Editing a minibinder against PTS fructose transporter subunit IIA

Target, bacterial PTS fructose transporter subunit IIA: MLRPPRSEPTMTLIIADHLGEEHILPELQGDTKVAVLRELCEVACRDGDVPTHEQALSAMLEREALGSTGIGDGVAIPHAKIPDLDELRIVLGLSRKGVEFDASDGAPVHLLFLIAAPVASKNRDHLQVLARLARMVRAPGFRDEVAELDSPAAIQHLVARVERELFEDQAA

Starting binder, 68 residues: MSEAERRAALRRRIAAQIRILRILHGKIEDEEGKEFMRRLNRIADDLARNGDPERLARRLRALLRSLQ

Co-folded model of the target and the binder:
């Protein structure tokens, strides 16, 4: 049975819709966990925003203390619920040299997706975003292709294409 | 690639996906997160018992779609 057109907001979160060019850092400057999380939070929470980037960073470090979000193969997906945040925000960062992130395989991290979620959001949305990213970062060729790009526009287009291929074009 | 090789590769892909999902979702403490983890862990158990990787891949996809 086909789903009817929705008059209400979709329940499916699309990563690419939350990842504009201004949320893509093609060359992170830091080489430690705290340094790169600060860089990513400064993009997620710009000057004058509530919450501040320091509040966001604090929440991220509290989550990291429970266990690193470095999932191996050069990828980390730092995530936390942030007080006073009004909508979910995603920031993508690349590091050519690598970041010491205490990843599960002991290797440096080169690709990070930071997820800042409102406390009021349903945990289903949070679970969904993490699951979509977990599949996307393992898509054949994705990590190698993104590592070769240095333009936020090109990176955004790649993310959008891969997301469409995985979730709109099911195995047929 | 032989059928055995395809099945072994699929088993490795499922195992890797489960490992990542445990890292990302394992600290979510509410009832939806706990239920997700219970279902994920049942798939992991069946994989460890040499369950059919084609069937387990379908179960994993269904679990992930239930979030959408």
């Amino acid at each position: 049975m086909l789903r009817p057109p929705r008059s209400e907001p979709t329940m499916t979160l699309i990563i690419a819709d939350h990842l504009g060019e201004e949320h893509i850092l093609p060359e992170l400057q830091g080489d430690t966990k705290v340094a790169v999380l600060r860089e990513l939070c400064e993009v997620a929470c710009r000057d004058g925003d509530v919450p501040t980037h320091e509040q966001a960073l604090s929440a991220m470090l509290e989550r990291e203390a429970l266990g690193s979000t470095g999932i191996g193969d050069g990828v980390a997906i730092p995530h936390a619920k942030i007080p006073d945040l009004d909508e979910l925000r995603i920031v993508l960062g690349l590091s050519r040299k690598g970041v010491e992130f205490d990843a599960s395989d002991g290797a440096p991290v080169h690709l990070l997706f930071l997820i800042a979620a409102p406390v009021a959001s349903k945990n289903r949305d949070h679970l969904q975003v993490l699951a979509r990213l977990a599949r996307m970062v393992r898509a054949p060729g994705f990590r190698d292709e993104v590592a070769e790009l240095d333009s936020p526009a090109a990176i955004q287009h790649l993310v959008a294409r891969v997301e469409r291929e995985l979730f709109e074009d099911q195995a047929a | 690639m032989s059928e055995a090789e395809r099945r072994a590769a699929l088993r490795r892909r499922i195992a890797a996906q489960i490992r990542i999902l445990r890292i990302l979702h394992g600290k979510i403490e509410d009832e939806e997160g706990k239920e997700f983890m219970r279902r994920l862990n049942r798939i992991a158990d069946d994989l460890a018992r040499n369950g059919d990787p084609e069937r387990l891949a379908r179960r994993l996809r269904a679990l992930l779609r239930s979030l959408q």

The site combined a largely nonpolar patch of the target (Ile71, Ile77, Leu127, Leu130, Ala131, Ala134) with basic residues including Arg63, Arg124 and Arg138. The binder met it with helix 1, the following loop, the start of helix 2 and the end of helix 3. All structures and effects on binding came from prediction, not laboratory testing. Each design was compared with its parent sequence, the best one up to that point.

1. The first edit was glutamine in place of Glu32, a helix 2 residue that formed a salt bridge and a backbone hydrogen bond with target Arg124. The edit compromised predicted affinity. Gln32 only grazed target Asn123 and Arg124, and binder His25 lost its hydrogen bond to target Leu127. Glutamine is similar in size but neutral, so the missing charge was the likely cause.

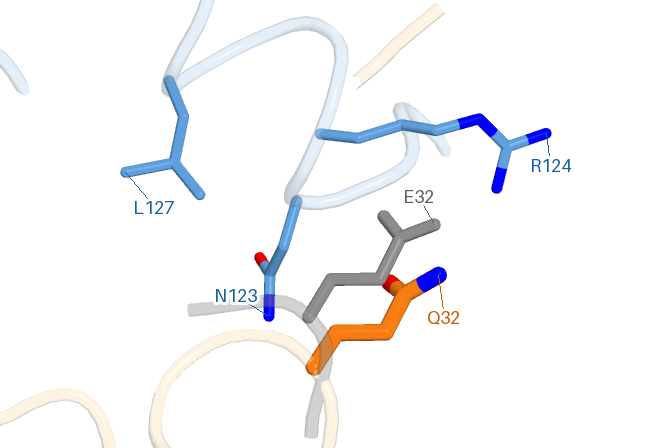
Glutamine in place of Glu32 by target Asn123, Arg124 and Leu127, with the old side chain gray, the new one orange and target residues blue. Each close-up shows one of several predicted models, with close polar atoms joined by dashes; the description keeps to bonds found in a majority of the models.

2. Phenylalanine went in place of His25, which lay in helix 1 against target Leu127, Leu130 and Ala131 and hydrogen-bonded to the Leu127 backbone. This design performed better than the parent sequence in the prediction. Phe25 gave up the hydrogen bond but touched the same residues, and its nonpolar ring probably suited that greasy surface better. The edit was carried forward.

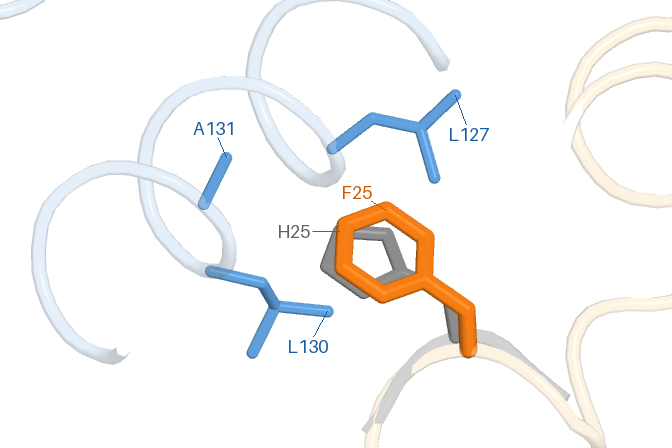
Phenylalanine in place of His25, with target Leu127, Leu130 and Ala131.

3. Helix 1 received phenylalanine in place of Arg13 and glutamate in place of Gln17. Arg13 had sat near the like charge of target Arg138, which Gln17 brushed. The swaps left a much weaker predicted binder. No reliable bound arrangement emerged, so contacts could not explain the loss or assign it to either edit.

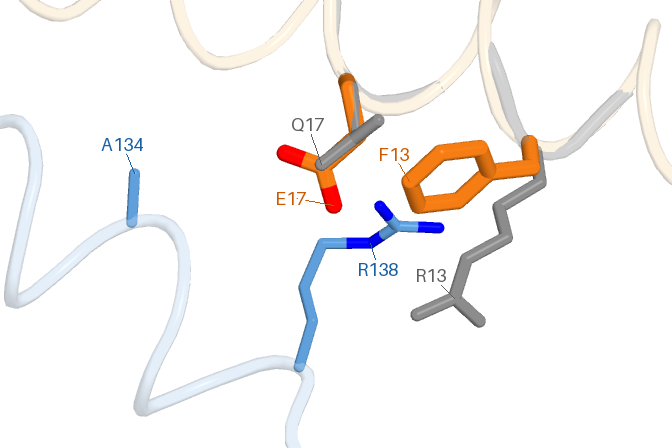
Phenylalanine in place of Arg13 and glutamate in place of Gln17, laid onto the earlier pose, with target Ala134 and Arg138.

4. This design had glutamine in place of Arg13, near target Arg138, and tryptophan in place of Lys27. That loop lysine had rested on target Arg63 and Leu66 and hydrogen-bonded to the Leu66 backbone. The pair impaired modelled binding. Gln13 hardly reached Arg138, and Trp27 kept only Arg63. Losing Leu66 may have outweighed any relief of charge repulsion.

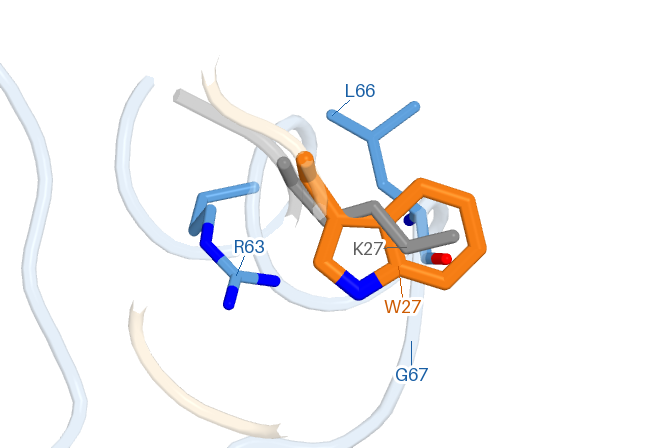
Tryptophan in place of Lys27, with target Arg63, Leu66 and Gly67.

5. Helix 1 took alanine in place of Leu21, which skimmed target Ala134, and methionine in place of Ile23, which lay against target Thr69 and Ile71 and made a backbone hydrogen bond to Arg63. Predicted affinity fell sharply. The binder shifted, Ala21 had no lasting target contact, and Met23 traded Thr69 for Ser104. Either the smaller or the longer side chain could have unseated the helix.

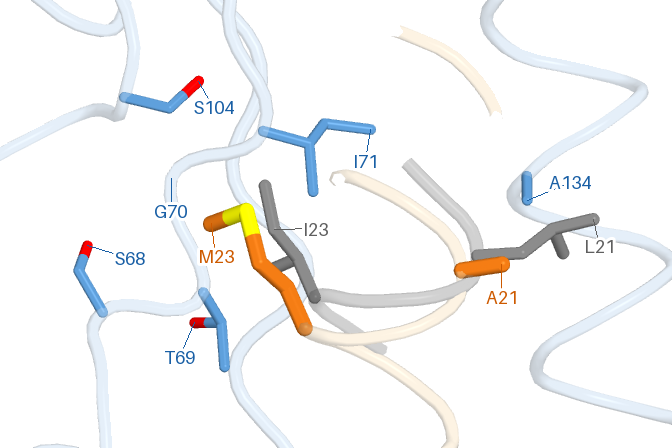
Methionine in place of Ile23 and alanine in place of Leu21, with target Thr69, Ile71, Ser104 and Ala134.

6. Valine went in place of Ala16, a helix 1 residue in slight contact with target Arg138. The edit spared predicted affinity without raising it, and the parent sequence stayed. Val16 touched Arg138 just as lightly, so the added bulk apparently found little to fill.

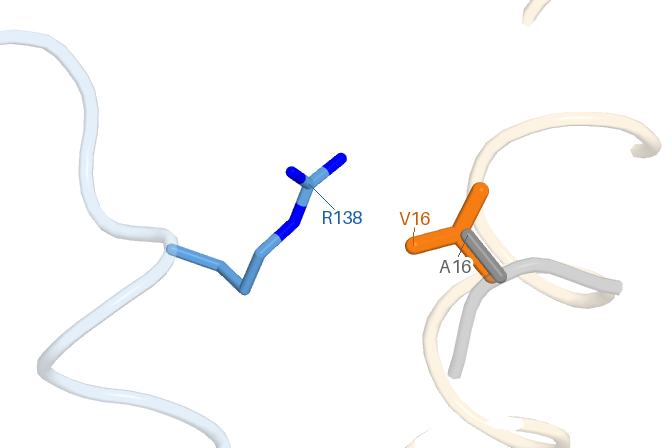
Valine in place of Ala16, with target Arg138.

7. The edits were valine in place of Leu21 and, in helix 3, aspartate in place of Arg61. The old residues had grazed target Ala134 and Gln170, respectively. The design performed far worse than the parent sequence in the model. Asp61 formed a salt bridge with target Arg135, but Val21 made no stable target contact and binder Ile23 lost target Thr69. As in design 5, shortening Leu21 might have hurt, though it was never tested alone.

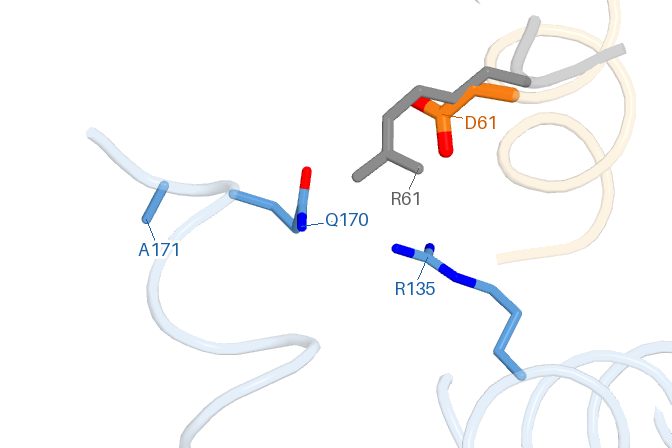
Aspartate in place of Arg61, with target Arg135, Gln170 and Ala171.

8. Glutamine was put in place of Leu67, which sat at the end of helix 3 against target Leu127 and made backbone hydrogen bonds to Arg124 and Gln128. The swap left a far weaker predicted binder. Gln67 touched target Leu127, Gln128 and Ala131, but both it and binder Ser66 lost their bonds to Arg124. Setting a polar amide against a nonpolar surface was probably costly despite the wider contact.

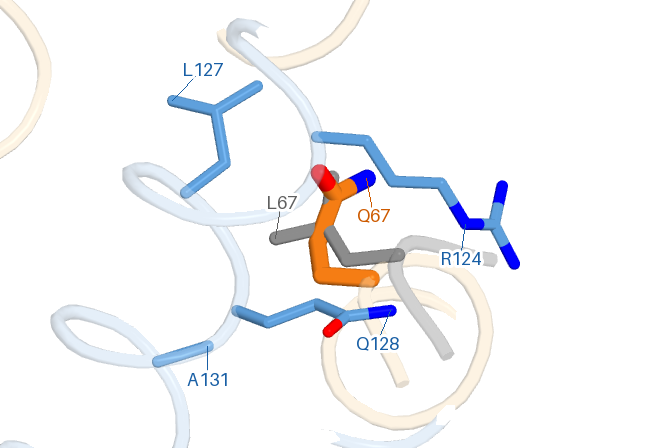
Glutamine in place of Leu67, with target Arg124, Leu127, Gln128 and Ala131.

9. This design combined valine in place of Ile23, proline in place of Leu24 and phenylalanine in place of Leu67. Ile23 had touched target Thr69 and Ile71, Leu24 had covered Ile71 and Ile77 with a backbone hydrogen bond to His79, and Leu67 had met Leu127. Together the edits severely impaired computed binding. The binder moved, and Val23 and Pro24 both left Ile71, while Phe67 lay on target Arg124 and Leu127. Proline, which lacks a backbone NH and can distort helices, was a plausible but unisolated cause.

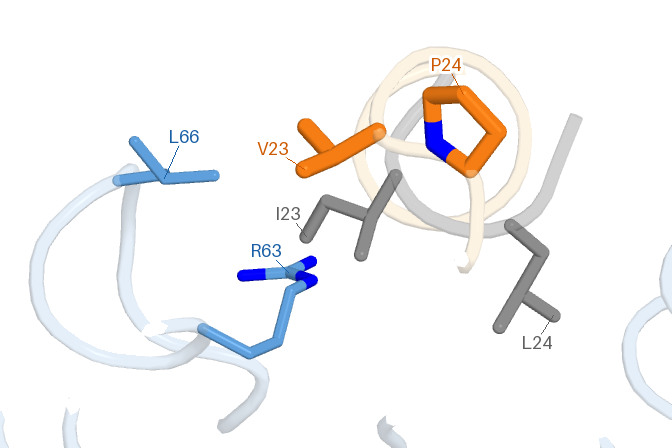
Valine in place of Ile23 and proline in place of Leu24, with the old binder laid onto the new pose beside target Arg63 and Leu66.

10. The binder was modified with asparagine in place of Leu67, the residue that leaned on target Leu127 and bonded through its backbone to Arg124 and Gln128. Predicted affinity fell. Asn67 lost Leu127 and only brushed the other two. Like glutamine, it pointed to a preference for a nonpolar side chain, though the contacts did not explain why this loss was smaller.

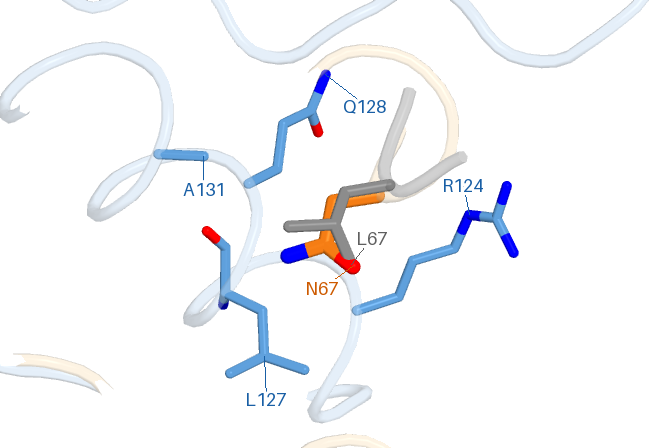
Asparagine in place of Leu67, with target Arg124, Leu127, Gln128 and Ala131.

11. The edits were glutamine in place of Ala16, isoleucine in place of Lys27 and tyrosine in place of Asp30. Ala16 had grazed target Arg138, Lys27 had held Arg63 and Leu66, and Asp30, also in the loop, had hydrogen-bonded to Asn123. The combination reduced expected affinity. Gln16 settled against Arg138, and Tyr30 reached target Asn123, His126 and Leu127. However, Ile27 lacked the hydrogen bond to Leu66, and binder Glu32 lost its salt bridge to target Arg124, which may have outweighed those gains.

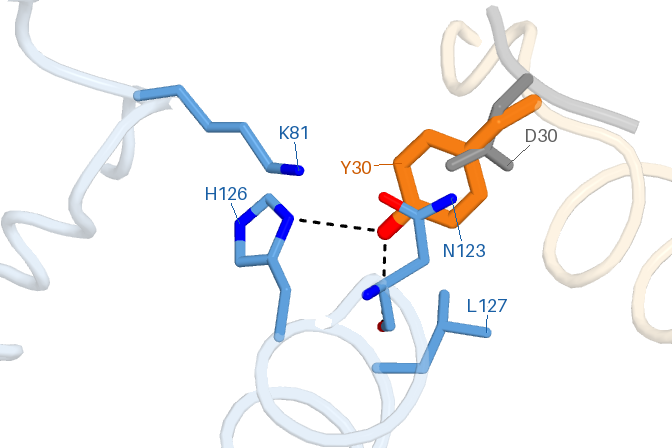
Tyrosine in place of Asp30, with target Lys81, Asn123, His126 and Leu127.

12. Histidine went in place of Gln17, at the fringe of target Arg138, and aspartate in place of Glu32, which touched target Leu127 and paired with Arg124. The design outperformed the parent sequence in the prediction. His17 lay against target Arg135 and Arg138, while Asp32 let go of Leu127 but kept the salt bridge. Added ring contact with the charge preserved could explain the gain, though the edits were not separated. Both were carried forward.

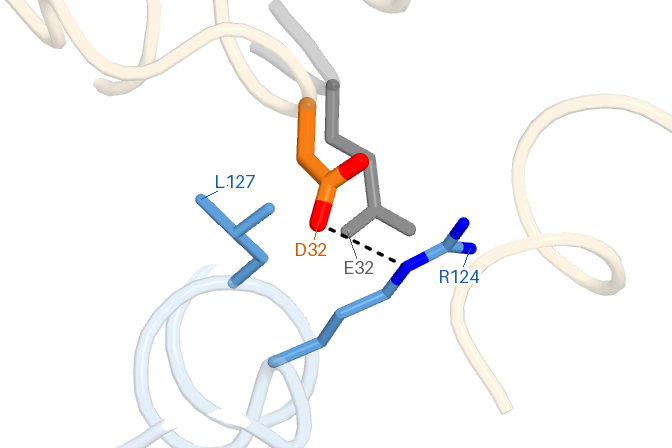
Aspartate in place of Glu32, with target Arg124 and Leu127.

13. Helix 1 received glutamate in place of Arg13, valine in place of Ile23 and asparagine in place of Leu24. Arg13 had skimmed target Arg138, Ile23 had covered Thr69 and Ile71, and Leu24 had rested on Ile71, Ile77 and His79. The swaps left a much weaker modelled binder. Glu13 formed a salt bridge with Arg138 and Val23 kept Thr69 and Ile71, but the binder slid and Asn24 lost both target isoleucines. The new ion pair apparently could not make up for lost nonpolar packing.

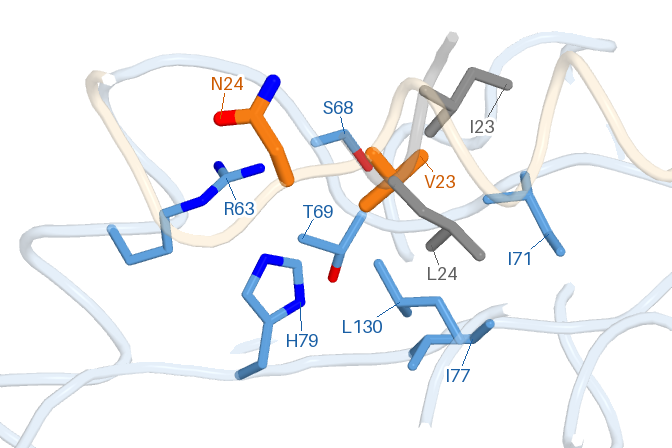
Valine in place of Ile23 and asparagine in place of Leu24, with target Thr69, Ile71, Ile77 and His79.

14. This design had histidine in place of Lys27, which lay on target Arg63 and Leu66, and aspartate in place of the terminal Gln68, which brushed target Thr12 and Gln128. The edits did not appreciably move predicted binding and were not kept. His27 preserved both contacts. Asp68 gained a hydrogen bond to target Gln128 and a salt bridge with Arg132, while binder Leu67 lost its bond to Gln128, so the changes may have cancelled.

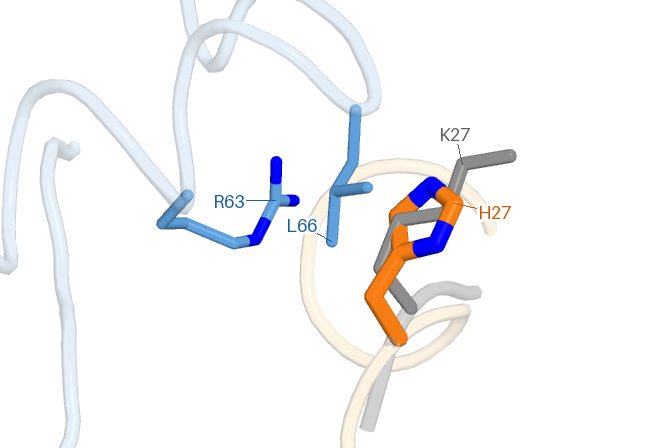
Histidine in place of Lys27, with target Arg63 and Leu66.

15. Serine went in place of Ala16, beside target Arg138, and phenylalanine in place of Leu67, which touched target Leu127 and bonded to Gln128. Computed affinity dropped. Ser16 hydrogen-bonded to Arg138, but binder Ile20 lost target Ala134. Phe67 lay on target Arg124 and Leu127 without the Gln128 bond. The ring may have fitted less well than leucine, although the serine could also have contributed.

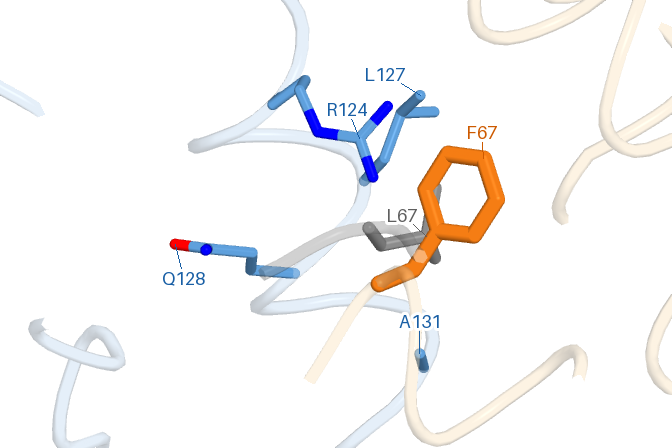
Phenylalanine in place of Leu67, with target Arg124, Leu127, Gln128 and Ala131.

16. The edits were serine in place of Arg13, glutamate in place of Asp30 and, in helix 2, alanine in place of Gly33. Arg13 and Gly33 had grazed target Arg138 and Leu127, respectively, and Asp30 by then formed a salt bridge with target Lys81. The combination boosted predicted affinity. Ser13 hydrogen-bonded to Arg138, and the longer Glu30 kept Lys81 while reaching target His126 with a hydrogen bond. Ala33 still made little contact but may have steadied its helix. All three were carried forward, their separate contributions unknown.

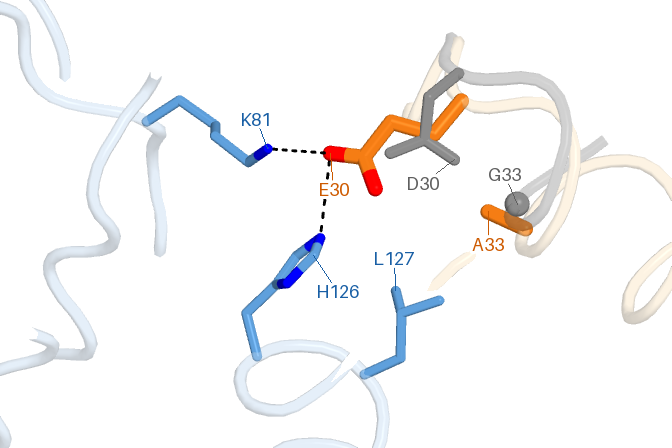
Glutamate in place of Asp30 and alanine in place of Gly33, with target Lys81, His126 and Leu127.

17. This design carried leucine in place of Ile23, glutamate in place of Ile28 and isoleucine in place of Leu67. Ile23 had touched target Thr69 and Ile71, while loop residue Ile28 and Leu67 both met target Leu127. The design performed worse than the parent sequence in the model. Leu23 kept the old contacts, and Glu28 stayed on Leu127 while hydrogen-bonding to target His79 and His126. Ile67 left Leu127 for Ala131. Poorer nonpolar cover of Leu127 was one possible cause.

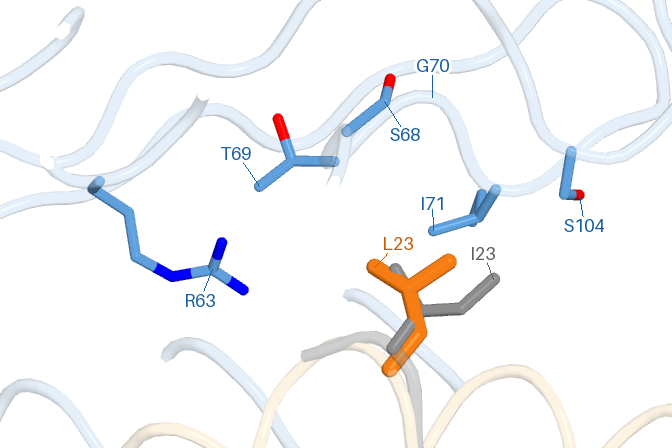
Leucine in place of Ile23, with target Arg63, Thr69, Ile71 and Ser104.

18. Glutamate went in place of Leu24, which covered target Ile71 and Ile77 and made a backbone hydrogen bond to His79. The swap left a far weaker predicted binder, with no dependable placement on the target. Burying a charge among nonpolar side chains was the likely problem, in keeping with the losses in the designs carrying proline or asparagine here.

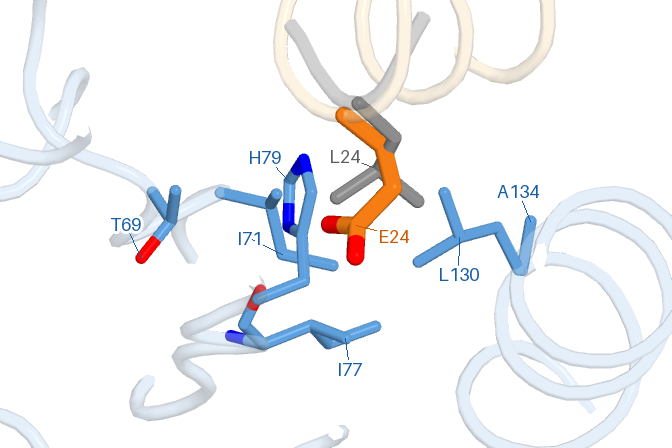
Glutamate in place of Leu24, laid onto the earlier pose, with target Ile71, Ile77, His79 and Leu130.

The best sequence overall was design 16: MSEAERRAALRRSIAAHIRILRILFGKIEEEDAKEFMRRLNRIADDLARNGDPERLARRLRALLRSLQ

It differed from the start by Ser13, His17, Phe25, Glu30, Asp32 and Ala33. It was predicted to bind far better, with a confidently modelled interface.

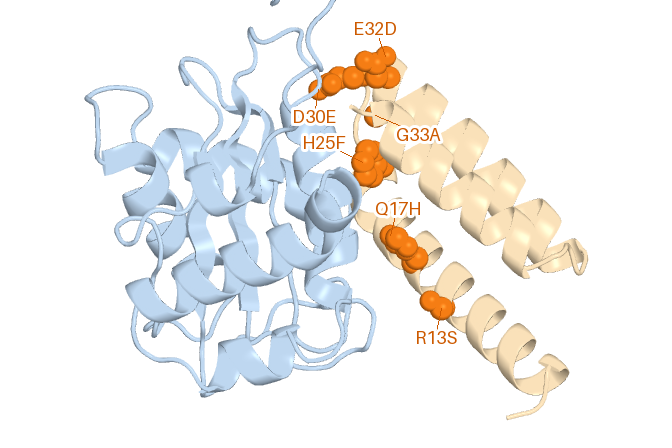
The whole final complex, with the target pale blue, the binder pale orange and side chains that differ from the start as orange spheres.

For this target, the predictions favored a nonpolar center. Binder Ile20, Ile23 and Leu24 gathered around target Ile71, while Phe25, Ile28 and Leu67 covered target Leu127. Single edits supported leucine at 24, phenylalanine at 25 and leucine at 67. Binder Lys27 rested on target Arg63 and Leu66, and backbone hydrogen bonds tied binder residues 23, 24, 66 and 67 to target Arg63, His79, Arg124 and Gln128, respectively.

At the rim, the predictions favored an acid at binder position 32 for target Arg124. On evidence from combined edits only, they also favored glutamate at 30 for target Lys81 and His126, and serine at 13 with histidine at 17 beside target Arg138.

They disfavored a charge at 24, polar amides at 67 and a neutral amide at 32. Every design that shortened Leu21 or replaced Ile23 also lost predicted affinity, though always alongside other edits. New salt bridges at the edge did not rescue designs whose central packing had been disturbed.